# Fitting a nanobody to a Lolium exonuclease domain

This site asks a binder to cover exposed hydrophobic side chains while accommodating acidic and polar ones on neighbouring strands. Burying the first kind is generally favourable, but burying the second costs hydrogen bonds to water. The target is a 3'-5' exonuclease domain-containing protein from Lolium, possibly a single domain of it. All structures and binding effects here are inferred by computation, not observed.

Target sequence: MEHLARNPAPLTQVYHLMAEGMSFKVMVALRARRVEKWIKCVKRDYLENAPIKCVGLDCEFTNPREGDQRAAILQLSAVSENLVFQICRADEVPQALKEFLQDGSIRFCGAAIGKDVEKLSPYDIHITSAYDLQ

Starting nanobody: QVQLVESGGGLVQAGGSLRLSCAASGSSDYIFAMGWYRQAPGKQREVVATSLSNGRTNYADSVKGRFTISRDNDKNTVDLQMNNLKPEDTADYYCRAFAIPPDGGPESYWGQGTQVTVSS

The two are predicted to dock like this:
């Protein structure tokens, strides 16, 4: 009996989606600790000194045929920094993320963001300042 | 696994236009980004344009204002409209998709490439 060895996919990866000059940097994260680090770096490097603090928010959802629908992936964007957090598979939802999203000084913007906010509530996530770009 | 099928390459006169298309198939993965890359003979592969699933786009400086990337998240397709083509745009163009399988870590996939030749 012969088995093909499977190379496990990395759990967290950082992608630079442009080569030269400023580009999208995308952190794909599964673990809460990576999300905490991303938040800390973004607050320090981009938000602390911004006259208007704006973060893009978007979600992908679980299959509704497999039970109550919730966010499967949470995406956050600040300037060139992007987080893709596999929230439904994460080891935990970090308190730092909940506090970040509740921070009323930060505007969270997205298309049809109301559904994203609704599908994040199963994780005890509440967004204070959500703005629909539609 | 994600399979990428590209189309739209060919020969065109300088100043002309082409539209490249790429369709992702055979996968239930969450595709969070797609993009176009190119490689001219004797040069390194470089990014041309990228599109995140949230609608954000970015372009190499050399193509800004001439190329437009567009994405259809429902069909998992990404197109590259190339206008005012120059001989310097001659290259093999590759589609790339960045995906998260439901039960694994993130991966990226490449298409086979499509040749674009811009004659002077």
């Amino acid at each position: 009996m012969e088995h093909l060895a499977r190379n496990p996919a990395p759990l967290t990866q950082v992608y630079h989606l442009m080569a030269e000059g400023m580009s999208f940097k995308v952190m794909v994260a599964l673990r809460a600790r990576r999300v905490e680090k991303w938040i800390k770096c973004v607050k320090r490097d981009y938000l602390e000194n911004a006259p208007i603090k704006c973060v893009g928010l978007d979600c992908e959802f679980t299959n509704p045929r497999e039970g109550d629908q919730r966010a499967a992936i949470l995406q956050l964007s600040a300037v060139s920094e992007n987080l893709v957090f596999q929230i439904c598979r994460a080891d935990e939802v970090p308190q730092a993320l909940k506090e970040f999203l509740q921070d009323g000084s930060i505007r969270f913007c997205g298309a049809a963001i109301g559904k994203d906010v609704e599908k994040l509530s199963p994780y005890d996530i509440h967004i204070t300042s959500a703005y629909d770009l539609q | 696994q994600v399979q990428l099928v590209e189309s739209g390459g060919g020969l065109v006169q300088a100043g002309g236009s082409l539209r490249l298309s790429c369709a992702a198939s055979g996968s239930s993965d969450y595709i969070f980004a797609m993009g176009w890359y190119r490689q001219a003979p004797g040069k390194q592969r470089e990014v041309v344009a990228t599109s995140l699933s949230n609608g954000r786009t970015n372009y190499a400086d050399s193509v800004k204002g001439r190329f437009t990337i567009s994405r259809d998240n429902d069909k998992n397709t990404v197109d590259l409209q190339m206008n005012n083509l120059k001989p310097e745009d001659t290259a093999d163009y590759y589609c790339r998709a960045f995906a998260i399988p439901p039960d694994g870590g993130p991966e990226s996939y490449w298409g086979q490439g499509t040749q674009v030749t811009v004659s002077s």

Numbering runs sequentially along each chain, without an antibody scheme. Replacements are always in the binder, and each design is compared with the parent sequence, the best one so far.

## 1. Position 54

Threonine goes in place of Asn54, a CDR2 residue that touches target Asp58 and hydrogen-bonds to Ser77. Predicted affinity: a large improvement over the parent sequence.

Thr54 keeps that bond and lies against target Gly56, Leu57, Gln75 and Ser77, while binder Ser53 gains a hydrogen bond to target Asp58. A short, branched side chain probably fits these strands more closely. Thr54 is carried forward.

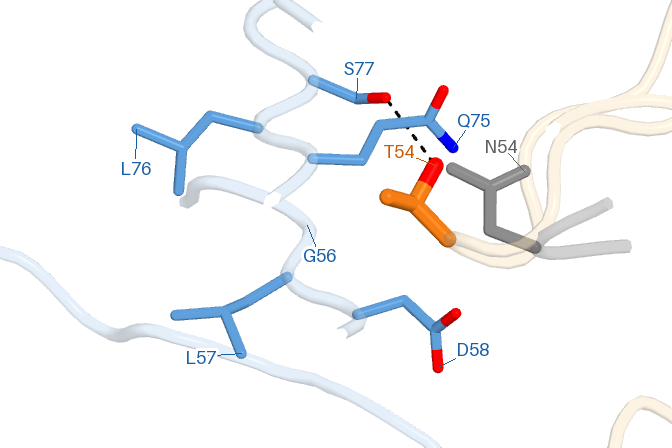
Threonine (orange) in place of Asn54 (gray), with target Gly56, Leu57, Gln75 and Ser77 in blue. The close-ups each come from a single predicted structure, whose polar contacts are dashed; only those that persist from model to model count as bonds in the text.

## 2. Positions 52 and 56

This design has phenylalanine in place of Leu52, which touches target Phe24 and Asn82, and asparagine in place of Arg56, which hydrogen-bonds to the target's Val79 backbone. The modelled interaction suffers greatly.

Phe52 adds target Val26, and Asn56 keeps the backbone bond, but the binder shifts and its Tyr30 leaves target Ala72 and Ile73. That displacement may outweigh the local gains.

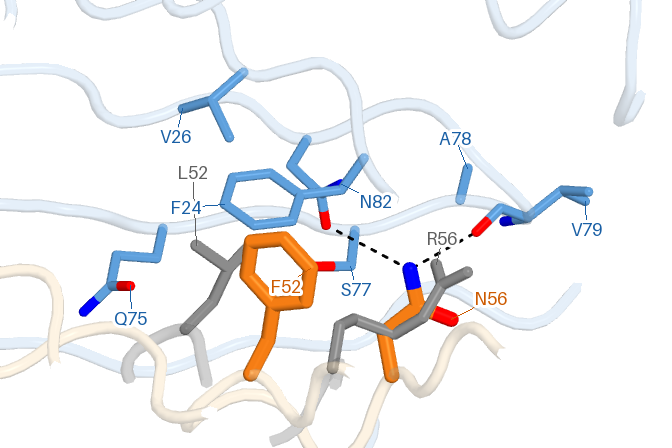
Phenylalanine in place of Leu52 and asparagine in place of Arg56, with target Phe24, Val26, Val79 and Asn82.

## 3. Positions 30, 58 and 100

Leucine goes in place of Tyr30, serine in place of Asn58 and leucine in place of Ile100. On the target, the tyrosine touches Glu60, Ala72 and Ile73; the asparagine, Met22; and the isoleucine, Val28, Val84 and Gln86. Binding is predicted to deteriorate sharply.

Leu30 loses target Ala72, Ser58 meets target Phe24, and Leu100 trades target Val84 for Ile73. Losing the aromatic ring may matter, though no replacement is isolated.

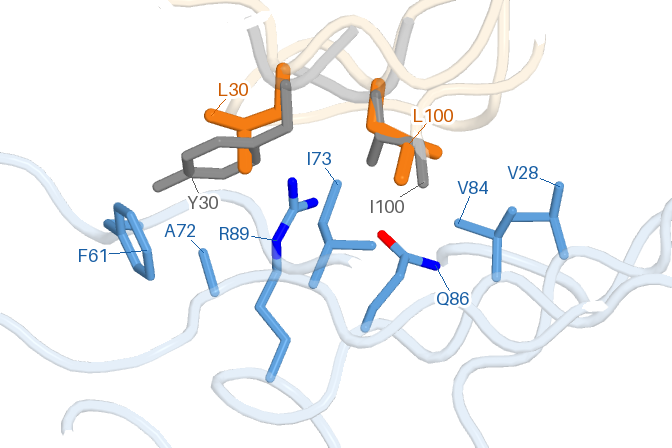
Leucines in place of Tyr30 and Ile100, with target Val28, Ala72, Ile73 and Gln86.

## 4. Position 53

Proline goes in place of Ser53, which hydrogen-bonds to target Asp58 and Gln75. The variant is modelled as a compromised binder.

Pro53 still touches target Asp58 but cannot donate hydrogen bonds. In this background, their loss apparently goes uncompensated despite new CDR3 contacts.

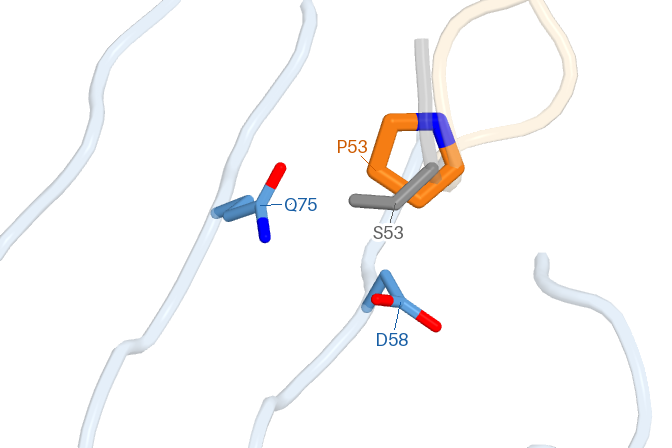
Proline in place of Ser53, with target Asp58 and Gln75.

## 5. Positions 52 and 53

Phenylalanine in place of Leu52 accompanies proline in place of Ser53. The leucine rests against target Phe24 and Asn82, and the serine bonds to target Asp58 and Gln75. Predicted affinity: a steep decline from the parent sequence.

No reliable bound arrangement emerges, so contacts cannot explain the result.

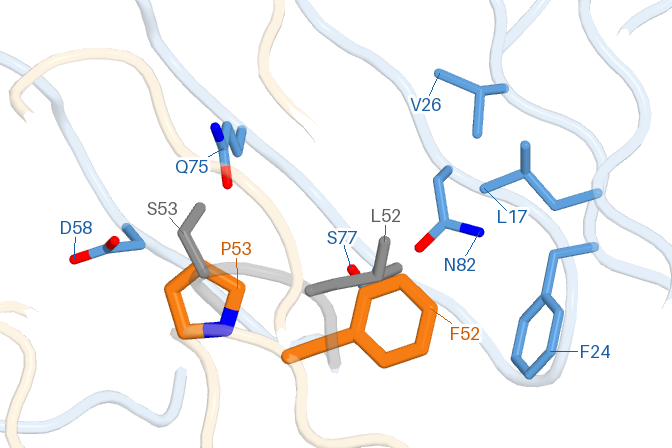
Phenylalanine in place of Leu52 and proline in place of Ser53, with target Phe24, Asp58, Gln75 and Asn82.

## 6. Positions 54 and 101

Serine goes in place of Thr54, which contacts target Gly56, Leu57, Gln75 and Ser77, and glycine in place of Pro101, which has no consistent partner. The computed interaction suffers badly.

Ser54 hydrogen-bonds to target Gln75 and Ser77 but loses Gly56 and Leu57. The missing methyl group, a looser CDR3, or both could be responsible.

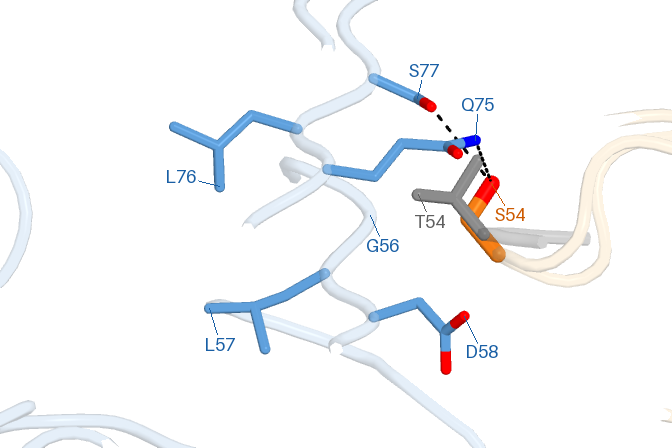
Serine in place of Thr54, with target Gly56, Leu57, Gln75 and Ser77.

## 7. Positions 30, 98 and 104

This design puts lysine in place of Tyr30, glutamine in place of Phe98 and isoleucine in place of Gly104. The tyrosine touches target Glu60, Ala72 and Ile73, the phenylalanine touches target Leu17, and the glycine backbone bonds to target Arg89. Binding is expected to deteriorate.

In a shifted pose, Lys30 forms a salt bridge with target Asp58, but Gln98 and Ile104 only graze the target. Lost hydrophobic packing may offset the charge pairing.

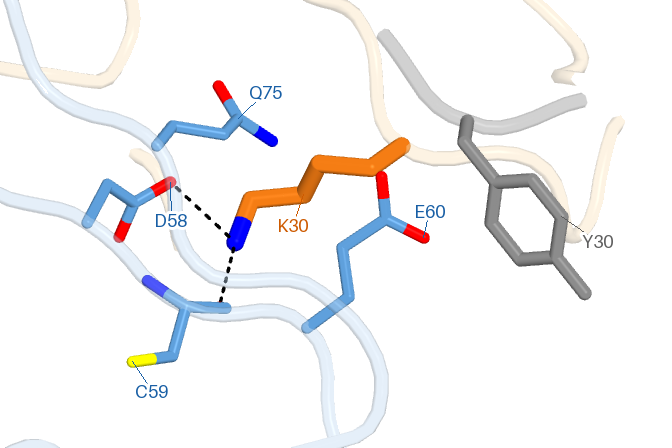
Lysine in place of Tyr30, with target Asp58, Cys59 and Glu60, and the old binder overlaid on the new pose.

## 8. Positions 52 and 100

Phenylalanine goes in place of Leu52, beside target Phe24 and Asn82, and leucine in place of Ile100, beside target Val28, Val84 and Gln86. The variant is modelled as an improved binder.

Phe52 adds target Val26, while Leu100 releases target Val84. The binder shifts, and its Tyr30 now hydrogen-bonds to target Asp58 and Gln75. Both replacements appear in earlier losing designs, so their value probably depends on the accompanying residues. Both are carried forward.

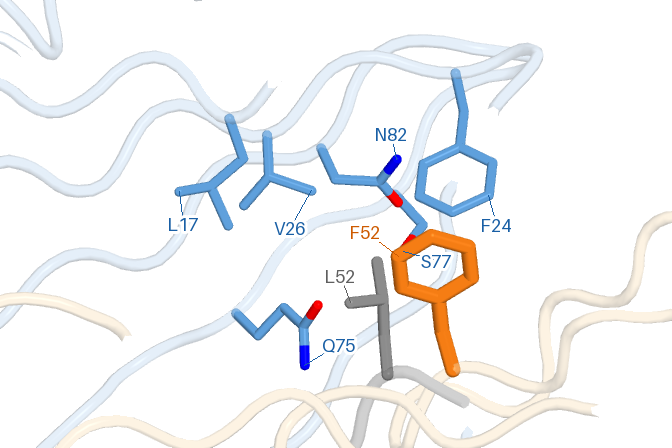
Phenylalanine in place of Leu52, with target Phe24, Val26 and Asn82.

## 9. Positions 105 and 108

In CDR3, leucine goes in place of Gly105, which brushes target Tyr15, and tryptophan in place of Ser108, which skims target Glu2 and Leu4. Predicted affinity: a large decline from the parent sequence.

The variant cannot be placed with confidence. The added bulk might distort the loop, but no contacts establish this.

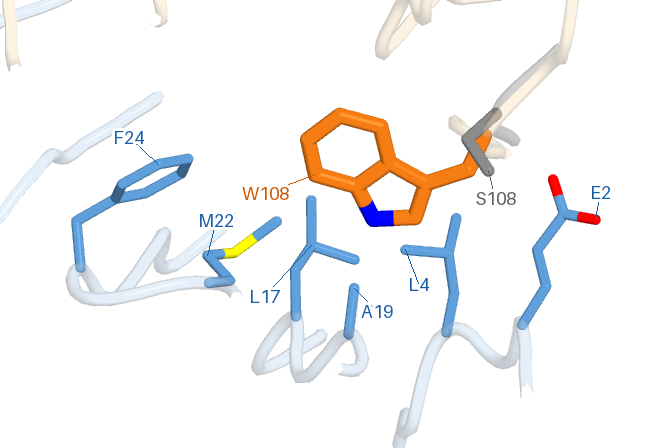
Tryptophan in place of Ser108, overlaid on the parent pose, with target Glu2 and Leu4.

## 10. Positions 30 and 55

Histidine goes in place of Tyr30, which bonds to target Asp58 and Gln75 and touches Glu60 and Ile73. Leucine goes in place of Gly55, which grazes target Leu133. The predicted interaction suffers heavily.

The pose moves, with Leu55 reaching target Gly110 and Ala111. His30 touches target Ala72 and Ile73 without tyrosine's hydrogen bonds. Either their loss or the removal of a flexible glycine could be costly.

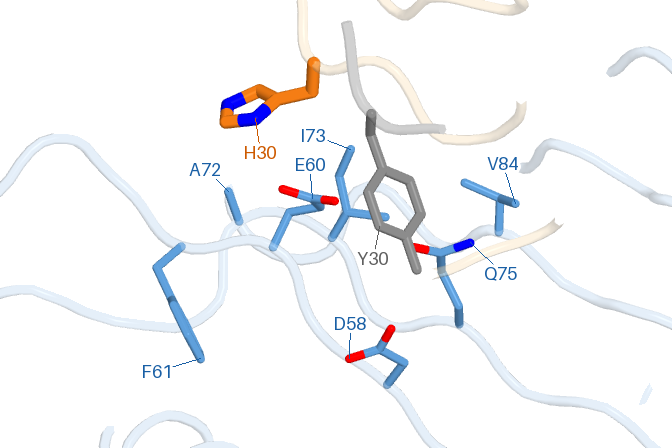
Histidine in place of Tyr30, with target Asp58, Ala72, Ile73 and Gln75.

## 11. Positions 53, 56 and 58

CDR2 takes proline in place of Ser53, asparagine in place of Arg56 and leucine in place of Asn58. On the target, the serine bonds to Asp58 and Gln75, the arginine contacts Ser77 and Val79, and the original asparagine skims Ser23 and Phe24. Binding is predicted to improve.

Pro53 rests against target Asp58 and Gln75, Asn56 against target Ser77, and Leu58 against target Ser23 and Ser80. Binder Tyr30 also packs more extensively. Since proline alone is unfavourable in design 4, the added packing and Tyr30's bonds to serine's former partners may compensate here. All three replacements are carried forward.

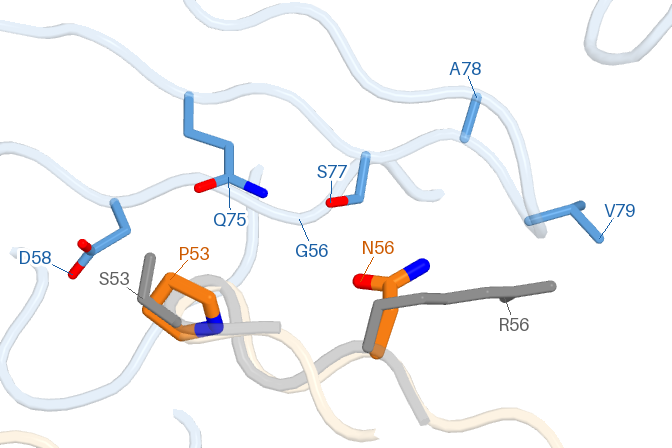
Asparagine in place of Arg56 and proline in place of Ser53, with target Asp58, Gln75, Ser77 and Val79.

## 12. Position 52

Tyrosine goes in place of Phe52, which lies against target Phe24 and Asn82. The variant is modelled as a severely compromised binder.

There is no dependable pose to inspect. Only a hydroxyl is added, suggesting that this spot lacks room or a polar partner for it.

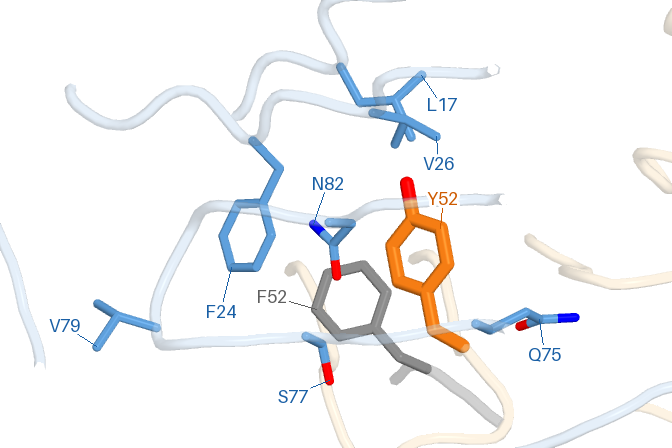
Tyrosine in place of Phe52, with target Phe24, Val26 and Asn82.

## 13. Positions 56, 104 and 108

Proline goes in place of Asn56, leucine in place of Gly104 and phenylalanine in place of Ser108. The asparagine contacts target Ser77, while the others lightly touch target Tyr15 and Leu4, respectively. Predicted affinity: a sharp decline from the parent sequence.

The bound geometry is uncertain, leaving the cause open. As in design 9, small CDR3 residues become bulky.

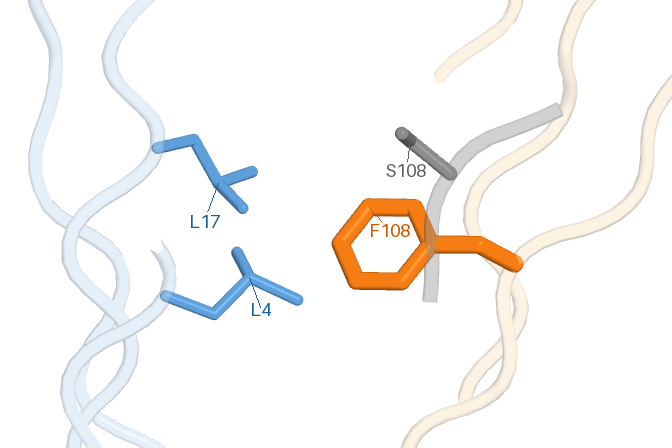
Phenylalanine in place of Ser108, with target Leu4 and Leu17.

## 14. Position 54

Asparagine returns in place of Thr54, which touches target Gly56, Leu57, Asp58 and Gln75 and hydrogen-bonds to Ser77. Binding is expected to deteriorate greatly.

No trustworthy pose results, but the reversal agrees with design 1: threonine's compact shape appears to matter in both backgrounds.

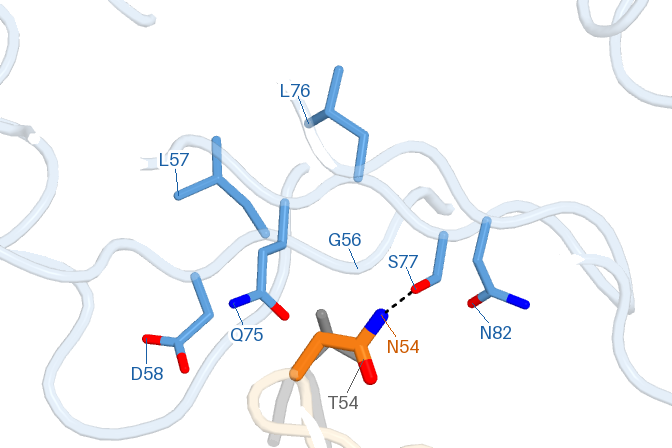
Asparagine in place of Thr54, with target Gly56, Leu57, Asp58, Gln75 and Ser77.

## 15. Positions 28, 58 and 98

This design has alanine in place of Ser28, aspartate in place of Leu58 and leucine in place of Phe98. On the target, the serine grazes Glu60, the original leucine touches Ser23 and Ser80, and the phenylalanine covers Leu4, Met22 and Phe24. The variant is modelled as a much weaker binder.

Without a reliable pose, reduced nonpolar packing at binder positions 58 and 98 is only a plausible explanation.

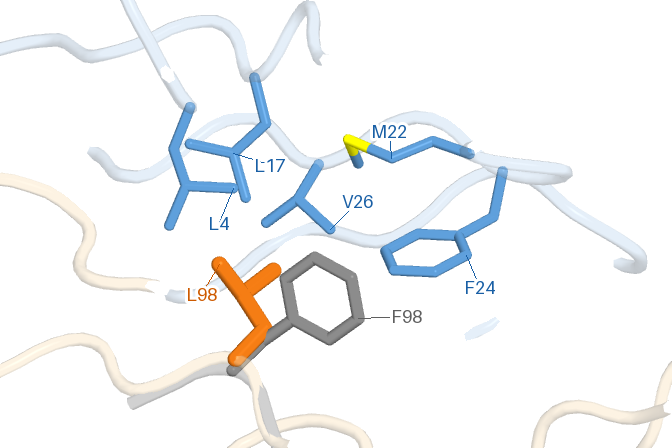
Leucine in place of Phe98, overlaid on the parent pose, with target Leu4, Met22 and Phe24.

## What the target wants

Design 11 is the best overall and is predicted to bind far better than the start. It carries Phe52, Pro53, Thr54, Asn56, Leu58 and Leu100.

Final sequence: QVQLVESGGGLVQAGGSLRLSCAASGSSDYIFAMGWYRQAPGKQREVVATSFPTGNTLYADSVKGRFTISRDNDKNTVDLQMNNLKPEDTADYYCRAFALPPDGGPESYWGQGTQVTVSS

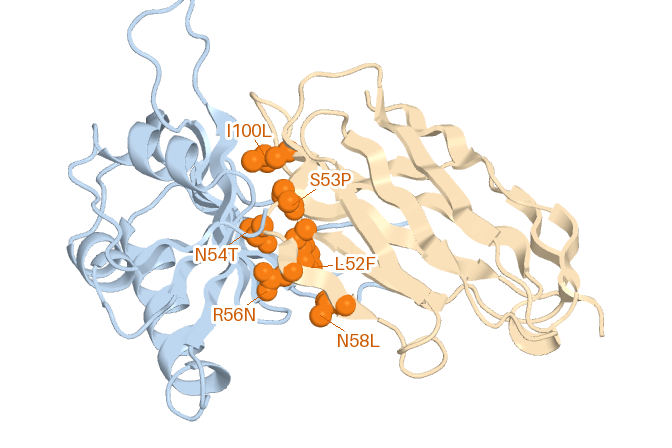
The final complex, with the target pale blue, the binder pale orange and side chains that differ from the start as orange spheres.

The predictions most clearly favor threonine at binder position 54, combining close packing with a hydrogen bond to target Ser77. At position 52, beside target Phe24, they favor phenylalanine over tyrosine. The other gains come as sets: Phe52 with Leu100, against target Val28 and Gln86, and then Pro53 with Asn56 and Leu58.

Binder aromatics carry much of the remaining modelled interface. Tyr30 offers its hydroxyl to target Asp58 and Gln75, the untested Phe32 covers target Leu17, Val26 and Val84, and Phe98 covers target Leu4, Met22 and Phe24.

The predictions argue against asparagine at position 54 and tyrosine at 52. Less directly, because the evidence comes from combined replacements, they favor keeping Tyr30 and Phe98, avoiding an acid at binder position 58, and leaving positions 55, 104, 105 and 108 small.